The target was a cytidyltransferase-like domain-containing protein from the Patescibacteria group. Its site combined a helical face, bearing aromatic and charged side chains, with largely hydrophobic strands and an adjoining loop.

Target sequence: MKKTGMVFGVFDCLHEGHKYFLAEAAKQCDELFVVVATDEVVEELKGHYPERTYENRVGALKVFNARFQVLPGDEIVGSWEVFEKVRPDIVFLGYDQEAIAEELRQRKMPFLFLDAHHPERYKSSLMHLE

Starting antibody Fv: VH: QVQLVQSGAEVKKPGSSVKVSCKASGYTLSDYETHWVRQAPGQGLEWIGYIVAVIDLTEYNQKFKDKATITADESTNTAYMELSSLRSEDTAVYYCARGGGGFSYWGQGTLVTVSS VL: DIQMTQSPSTLSASVGDRVTITCSASSSIFPLHWYQQKPGKAPKLLIYTVDDLQSGVPARFSGSGSGTEFTLTISSLQPDDFATYYCHQDYSDENTFGQGTKVEVK

Modelled complex:
């Protein structure tokens, strides 16, 4: 059976920590959906725009792995409309994505934490779920 | 308070099998990878494989794919590794470990001794 | 699979010495982790992702490197540091450990 995975993030200025997280996620599924926060959502959540535009961030992800299925994050924070487009078999989470884990528990959706040590390397992309 | 507690030492005859348990406490086993590593007497560490319990995904070191079977039971929060067709060179301490950016938590180890 | 070779295999040192252990990978990797193991005990994570110190590990331990070459350094060896050290890569589908470096009393 083909397994679909999903990850969430800003992925601004793609660095080795992002690449490690994405590679680990990709190893554990047949198809990986990468949900990328839009510029406006990042500004809403963090108080500043990302260093790279949404389009540039998507481009860097596809250069890293052309097989990634990149989707924009929801325009309305907390709506989780992305799950109507794709219902993944598993969601992979970084250290600082506990708010997403809680949402997935409520929805009874499988997830796996890939890194419990160093949240700054994987993001700053928790939507805000503060 | 994260802890992995393994089953006790085993003495086995060649050709038999053994199943080692690894009970997680302080966290939900299916939220993390569980890895297995062995160490023969006086030797280094060898990675055996891992399980992603929530989707029953396993990966093995090629050397062990016909030797080891890794499983998990979410209801008891316990991972298992079964070793089959035991030979004397399978004598080792077997560890379970929680994955996620290096192995930060390890079981205490289970000595499996294979002798006639 | 990716082969990990540690150097030296055995190192004799005195308390207060600066100790350097290297780990060479057969191809470029990221990340790399370091463990300490004492006889009869499970390994203990020291350094994860090349250079990040695990909680509770003394500041005299540090890691560095990139590509195929990585280094664990103990700035001033203490009596508690006589042990065997392993590097570990989880970059590829098959994890591999280096063969180990035993740091023993001179």
């Amino acid at each position: 059976m083909k397994k679909t995975g999903m990850v969430f993030g800003v992925f601004d200025c793609l660095h080795e920590g992002h690449k490690y997280f994405l590679a680990e996620a990709a190893k554990q599924c047949d198809e990986l959906f990468v949900v990328v926060a839009t510029d406006e959502v990042v500004e809403e959540l963090k108080g500043h725009y990302p260093e790279r535009t949404y389009e540039n961030r998507v481009g860097a992800l596809k250069v890293f792995n052309a097989r990634f299925q990149v989707l924009p994050g929801d325009e309305i924070v907390g709506s989780w409309e992305v799950f109507e487009k794709v219902r993944p078999d598993i969601v992979f989470l970084g250290y600082d994505q506990e708010a997403i884990a809680e949402e997935l528990r409520q929805r009874k959706m499988p997830f796996l934490f890939l890194d419990a040590h160093h949240p700054e390397r994987y993001k700053s992309s928790l939507m805000h779920l503060e | 308070q994260v802890q992995l507690v393994q089953s006790g030492a085993e003495v086995k005859k060649p050709g038999s099998s053994v199943k080692v348990s690894c009970k997680a406490s302080g966290y939900t086993l299916s939220d993390y990878e569980t890895h297995w590593v062995r160490q023969a007497p006086g030797q280094g560490l060898e990675w055996i494989g891992y399980i992603v319990a929530v989707i029953d995904l396993t990966e093995y070191n090629q050397k062990f794919k016909d030797k080891a079977t890794i499983t998990a039971d979410e209801s008891t929060n316990t991972a298992y590794m079964e070793l089959s067709s035991l030979r004397s060179e399978d004598t080792a301490v077997y560890y379970c470990a929680r994955g996620g950016g290096g192995f930060s938590y390890w079981g205490q180890g289970t000595l499996v001794t294979v002798s006639s | 699979d990716i082969q990990m070779t540690q150097s030296p295999s055995t190192l004799s040192a005195s308390v207060g010495d600066r100790v350097t252990i290297t780990c060479s990978a057969s191809s470029s990797i990221f990340p790399l982790h370091w463990y300490q193991q004492k006889p009869g005990k499970a390994p203990k994570l020291l350094i994860y992702t090349v250079d990040d110190l695990q909680s509770g590990v003394p500041a005299r331990f540090s890691g560095s490197g990139s590509g195929t070459e990585f280094t664990l350094t103990i700035s001033s060896l203490q009596p508690d540091d006589f042990a065997t050290y392993y590097c570990h890569q989880d970059y590829s589908d098959e994890n591999t450990f280096g063969q180990g470096t035993k740091v023993e009393v001179k």

HC and LC mark the antibody's heavy and light chains, and residues without a prefix belong to the target. Numbering runs sequentially along each chain. All structures and effects on binding came from computational prediction, and none was measured.

At the start, the heavy chain covered the strands and ran alongside the backbone from F113 to H117, while the light chain met the helix at Y20 and K27. Each variant was built on the working design, the best found up to that point.

Variant 1 combined HC G101→K with LC F30→L. The glycine, in CDR-H3, had hydrogen-bonded through its backbone to L114 and H117, and the CDR-L1 phenylalanine had rested against E16 and Y20. Predicted affinity was far lower, and the antibody could not be placed reliably. A long lysine may not have fitted where the backbones approached closely, although the leucine could also have contributed.

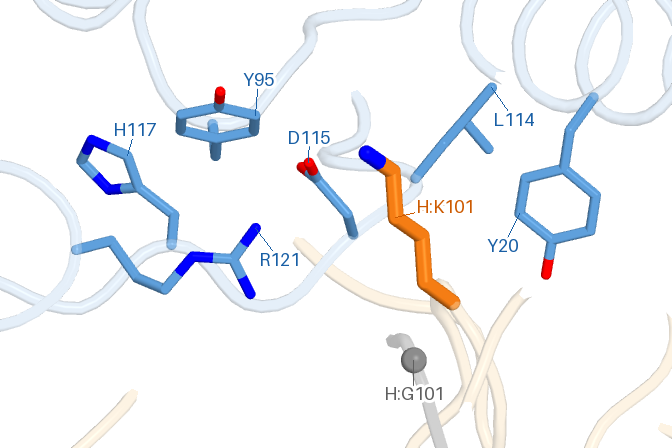
HC G101→K near L114, D115 and H117, with the old side chain in gray, the new one in orange and target residues in blue. Here and below, any dashes link polar atoms that lie close in one sampled model; the description keeps to bonds found in a majority of the models.

Variant 2 made LC P31→Q and LC D93→E. The proline had lain against Y20, while the aspartate had only grazed K27. Predicted binding was essentially unchanged, and the starting design stayed. The glutamine kept the Y20 contact and hydrogen-bonded to the E16 backbone, but LC F30 exchanged Y20 for F64. With the glutamate still peripheral, gains and losses may have cancelled.

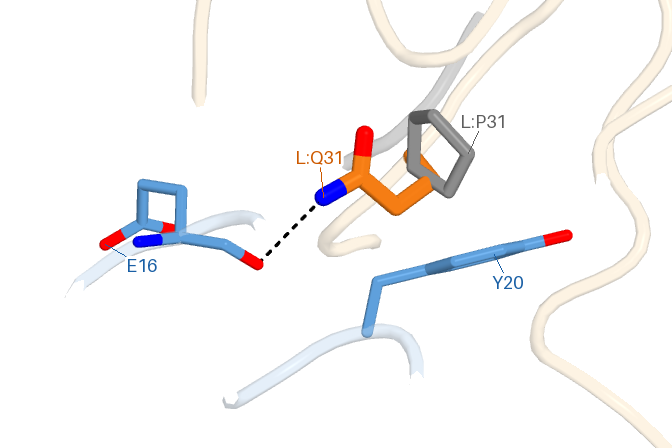
LC P31→Q beside E16 and Y20.

Variant 3 introduced LC D51→L and LC D52→F, replacing CDR-L2 aspartates that had just brushed R121. The calculation strongly disfavored the pair and gave no dependable binding geometry. Such faint contacts did not explain the loss, though removing negative charge near an arginine, or disturbing the loop, might have mattered.

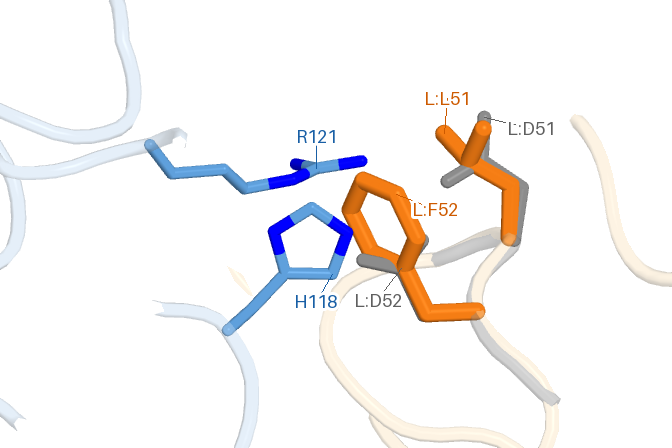
LC D51→L and LC D52→F near H118 and R121, laid onto the working design's pose.

Variant 4 paired LC D51→Q, at the edge of R121, with LC D90→W in CDR-L3. LC D90 had hydrogen-bonded to Y20 and, through its backbone, to K27, while sitting near the like-charged E24. The predicted effect was strongly negative, and the complex was too uncertain to interpret. Tryptophan's bulk may have cost more than any relief of charge repulsion, but its effect was not isolated.

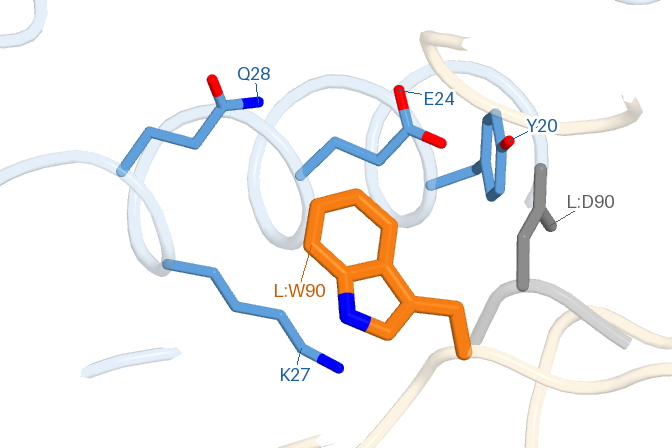
LC D90→W among Y20, E24, K27 and Q28.

Variant 5 carried HC Y32→F and LC Y48→L. The CDR-H1 tyrosine had touched F113 and A116, and the light-chain framework tyrosine had touched H117. Predicted affinity stayed about level, and neither mutation was kept. The phenylalanine met Y95 and F113, and the leucine met D115. HC G101 and LC Q54 lost their hydrogen bonds to the loop, but HC G100 and HC G102 bonded to D115, suggesting an alternative arrangement of similar worth.

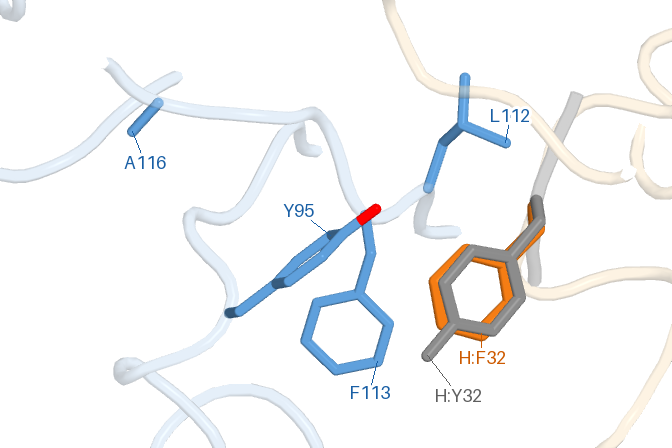
HC Y32→F with Y95, L112, F113 and A116.

Variant 6 tested HC Y32→H, at the contact with F113 and A116, together with LC D90→E, at the hydrogen bonds to Y20 and K27. The pair was predicted to diminish binding. Histidine retained only F113, and glutamate held K27 but lost Y20. A new bond from LC T49 to R121 apparently did not compensate. Preserving the charge of LC D90 had not preserved its interactions.

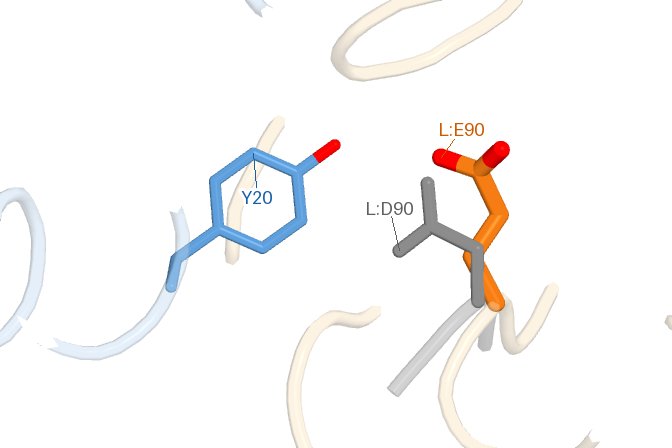
LC D90→E next to Y20.

Variant 7 joined HC V52→H to HC G101→N. The CDR-H2 valine had packed against L112, and the glycine had bonded to L114 and H117. Predicted affinity fell sharply, with no trustworthy placement of the antibody. A polar ring may have suited the hydrophobic L112 poorly, or asparagine may have crowded the target loop.

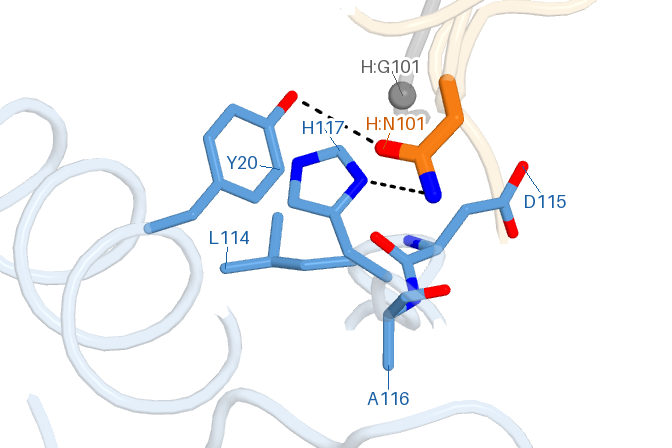
HC G101→N near Y20 and the loop from L114 to H117.

Variant 8 made HC V52→E, opposite L112, and LC D90→F, where the aspartate had bonded to Y20 and K27. It was heavily disfavored by the calculation, which left the binding mode unresolved. Either mismatch was a plausible cause: a charge placed against a leucine, or a bulky ring substituted for a small hydrogen-bond acceptor.

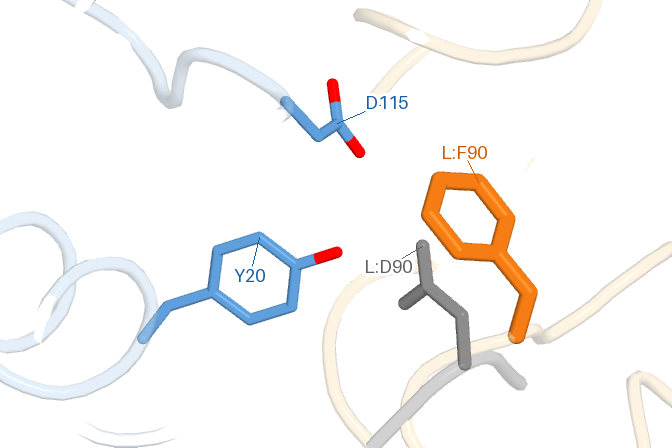
LC D90→F with Y20 and D115.

Variant 9 changed neighbors in CDR-L1 through LC F30→Y and LC P31→F. Both had touched Y20, and LC F30 had also reached E16. The predicted effect was neutral, so the working design stood. The tyrosine made no persistent contact, whereas the new phenylalanine spread over K19, Y20 and A23, perhaps taking over its neighbor's role. HC G101 also lost its backbone bond to L114.

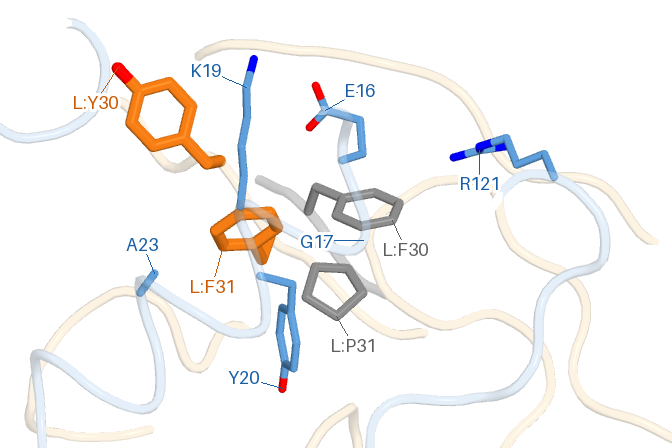
LC F30→Y and LC P31→F near E16, K19, Y20 and A23.

Variant 10 combined HC G101→S, at the backbone bonds to L114 and H117, with LC F30→I, at the contact with E16 and Y20. Predicted affinity was higher, and this became the working design. Serine kept the L114 bond, though not the one to H117, and isoleucine settled against K19, Y20 and F64. HC Y50 also gained contact with Q28, and LC Y91 with A23. Serine was probably small enough to preserve the backbone pairing while isoleucine fitted the helical face, but the credit could not be divided.

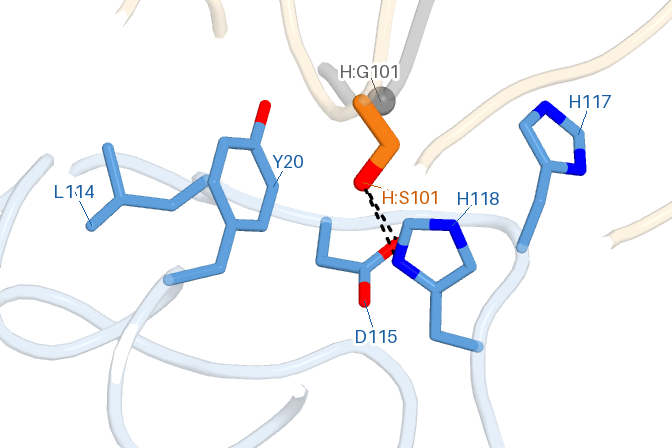
HC G101→S near Y20, L114, D115 and H117.

Variant 11 introduced LC I30→A and LC Y48→L. The isoleucine had covered K19, Y20 and F64, while the tyrosine had lain against H117 and bonded to its backbone. The mutations were predicted to diminish binding greatly. Alanine scarcely reached Y20, and leucine touched H117 without the hydrogen bond. Since LC Y48→L had been tolerated in variant 5, lost helix packing was the likelier cause, although the backgrounds differed.

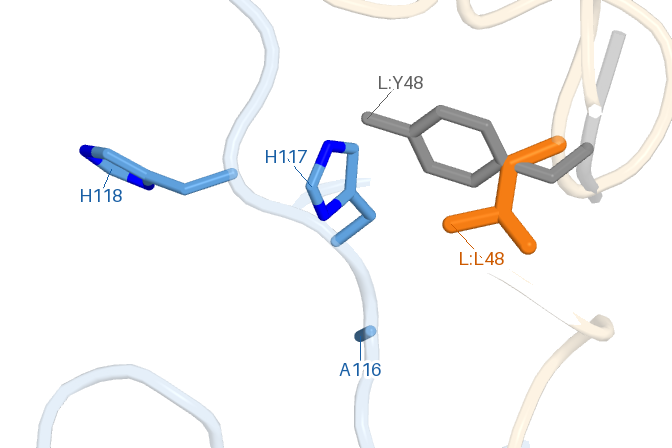
LC Y48→L beside A116, H117 and H118.

Variant 12 carried HC I55→F and LC S92→R. The CDR-H2 isoleucine had sat against I90 and P110, and the CDR-L3 serine's backbone had bonded to K27. Predicted affinity was much lower, and no credible complex emerged. The ring may have been too large for its patch, or the arginine may have been repelled by K27.

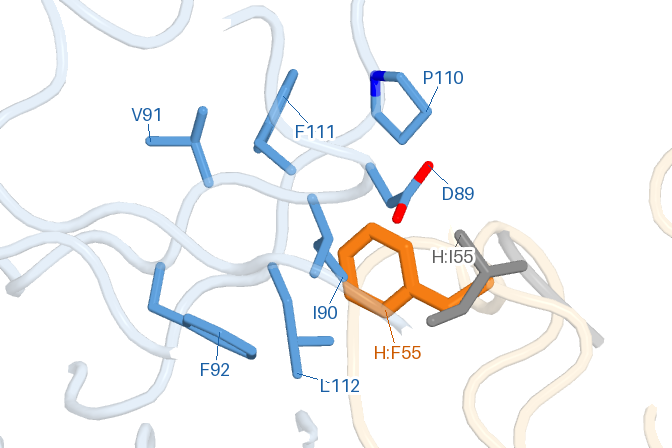
HC I55→F near I90, P110 and L112, laid onto the working design's pose.

Variant 13 made HC E33→Q and HC A53→L. The CDR-H1 glutamate had bonded to Q28 and touched L112, close to the negative E24, while the alanine had no lasting contact. The predicted effect was negative. Glutamine kept the Q28 bond but left L112, HC Y50 lost Q28, and the leucine found no partner. Lost packing seemed to outweigh any benefit of removing the charge, though either mutation could have been responsible.

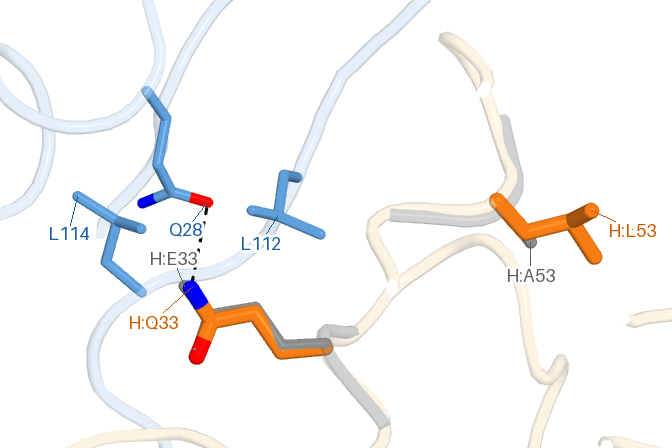
HC E33→Q and HC A53→L with Q28, L112 and L114.

Variant 14 paired LC P31→A, against Y20, with LC D52→N, on the fringe of R121. It was favored by the calculation, and both mutations were carried forward. Alanine still touched Y20, and asparagine only skimmed Y122, K123 and S124. These contacts did not explain the gain; replacing proline may have let CDR-L1 settle more comfortably.

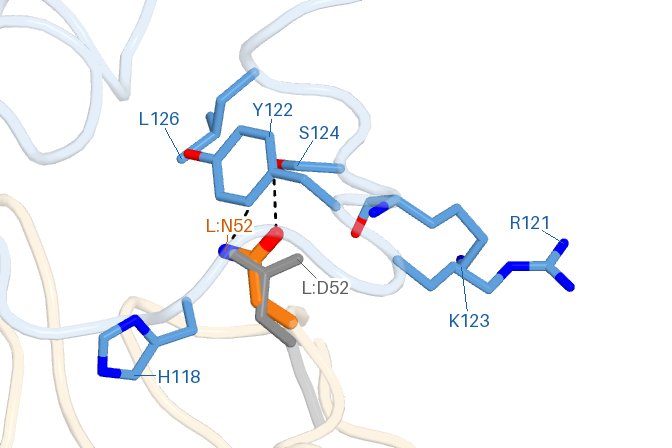
LC D52→N near R121, Y122, K123 and S124.

Variant 15 tested HC G100→A and LC S55→I. The CDR-H3 glycine had paired its backbone with that of A116, and the CDR-L2 serine had lacked a stable partner. Predicted affinity hardly moved, and the mutations were set aside. Alanine traded the A116 bond for packing against L114, the HC S101 backbone bonded to Y20, and isoleucine merely brushed E120. The exchange appeared roughly even.

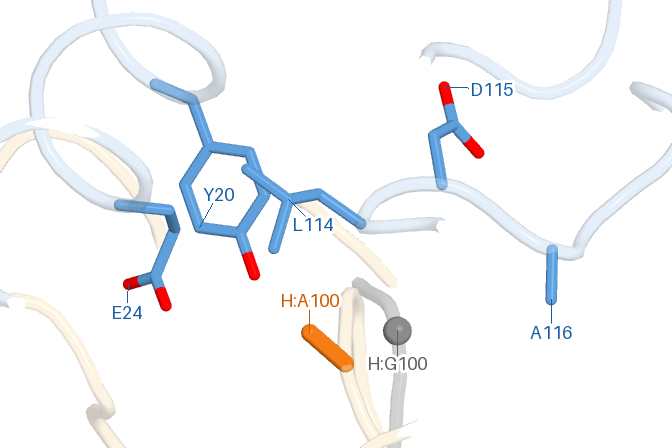
HC G100→A with Y20, L114 and A116.

Variant 16 combined LC N52→H, at the glancing contact with Y122 through S124, and LC D90→L. The aspartate had packed and hydrogen-bonded with Y20 and held K27 through its backbone. The predicted effect was severely negative, leaving no reliable structure to inspect. Leucine's side chain could not accept a hydrogen bond from Y20, a likely liability, although histidine may have shared the blame.

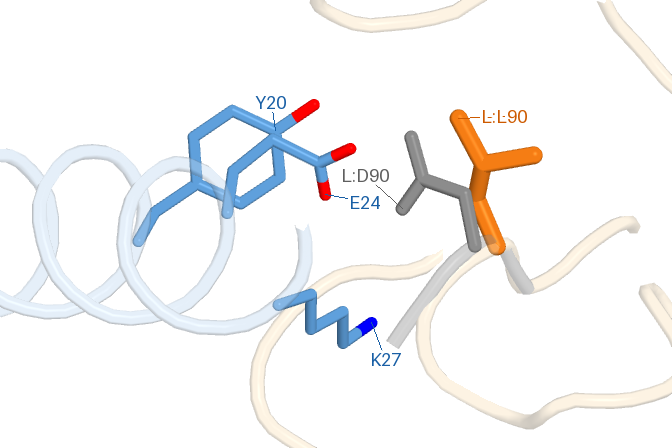
LC D90→L among Y20, E24 and K27.

Variant 17 made LC L32→V and LC Y91→L. The CDR-L1 leucine had no consistent target contact, and the CDR-L3 tyrosine had touched A23. The pair was predicted to boost binding and entered the working design. Valine stayed off the target, but the new leucine packed against Y20. LC H33 gained both packing and a hydrogen bond there, and HC S101 reached D115. Together the mutations probably let the light chain enclose Y20 more closely.

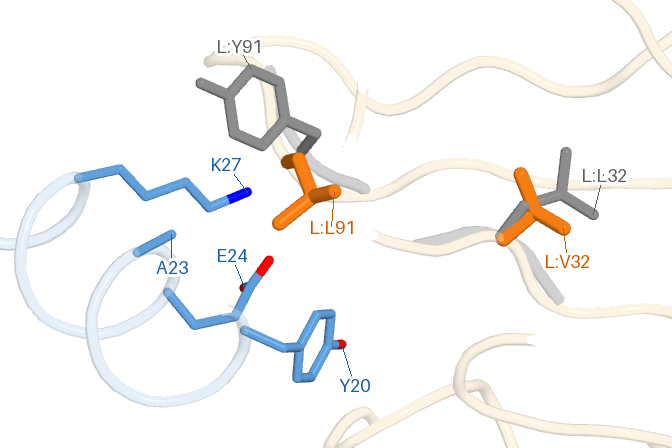
LC L32→V and LC Y91→L with Y20, A23, E24 and K27.

Variant 17 was the best design overall, with far higher predicted affinity than the start. It carried HC G101→S, LC F30→I, LC P31→A, LC L32→V, LC D52→N and LC Y91→L.

Final sequences: VH: QVQLVQSGAEVKKPGSSVKVSCKASGYTLSDYETHWVRQAPGQGLEWIGYIVAVIDLTEYNQKFKDKATITADESTNTAYMELSSLRSEDTAVYYCARGGSGFSYWGQGTLVTVSS VL: DIQMTQSPSTLSASVGDRVTITCSASSSIIAVHWYQQKPGKAPKLLIYTVDNLQSGVPARFSGSGSGTEFTLTISSLQPDDFATYYCHQDLSDENTFGQGTKVEVK

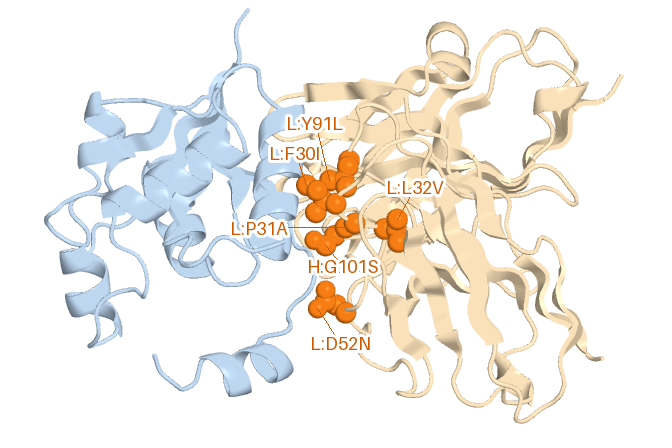
The final complex, with the target in pale blue, the antibody in pale orange and the mutated side chains as orange spheres.

On the helical face, the predictions favored surrounding Y20 with compact nonpolar side chains, namely LC I30, LC A31 and LC L91, supported by hydrogen bonds from LC H33 and LC D90. Along the strands, they favored a design that retained aliphatic HC V52, HC V54 and HC I55 over L112, P110 and I90, a ring at HC Y32 against F113, the HC D31 salt bridge to R105, and bonds from HC E33 and HC Y50 to Q28. At the loop, small residues at HC G100 and HC S101 allowed backbone pairing with A116 and L114, while LC Y48 and LC Q54 held H117.

Because mutations came in pairs, the warnings applied to combinations. The most consistent concerned LC D90: every variant replacing it was disfavored, despite its nearness to E24. The predictions also went against variants with side chains larger than serine at HC 101, polar or charged residues at HC 52, alanine at LC 30, or hydrophobic residues at both LC 51 and LC 52. Overall, they favored snug packing around Y20, preserved polar anchors and enough room for the backbones to meet.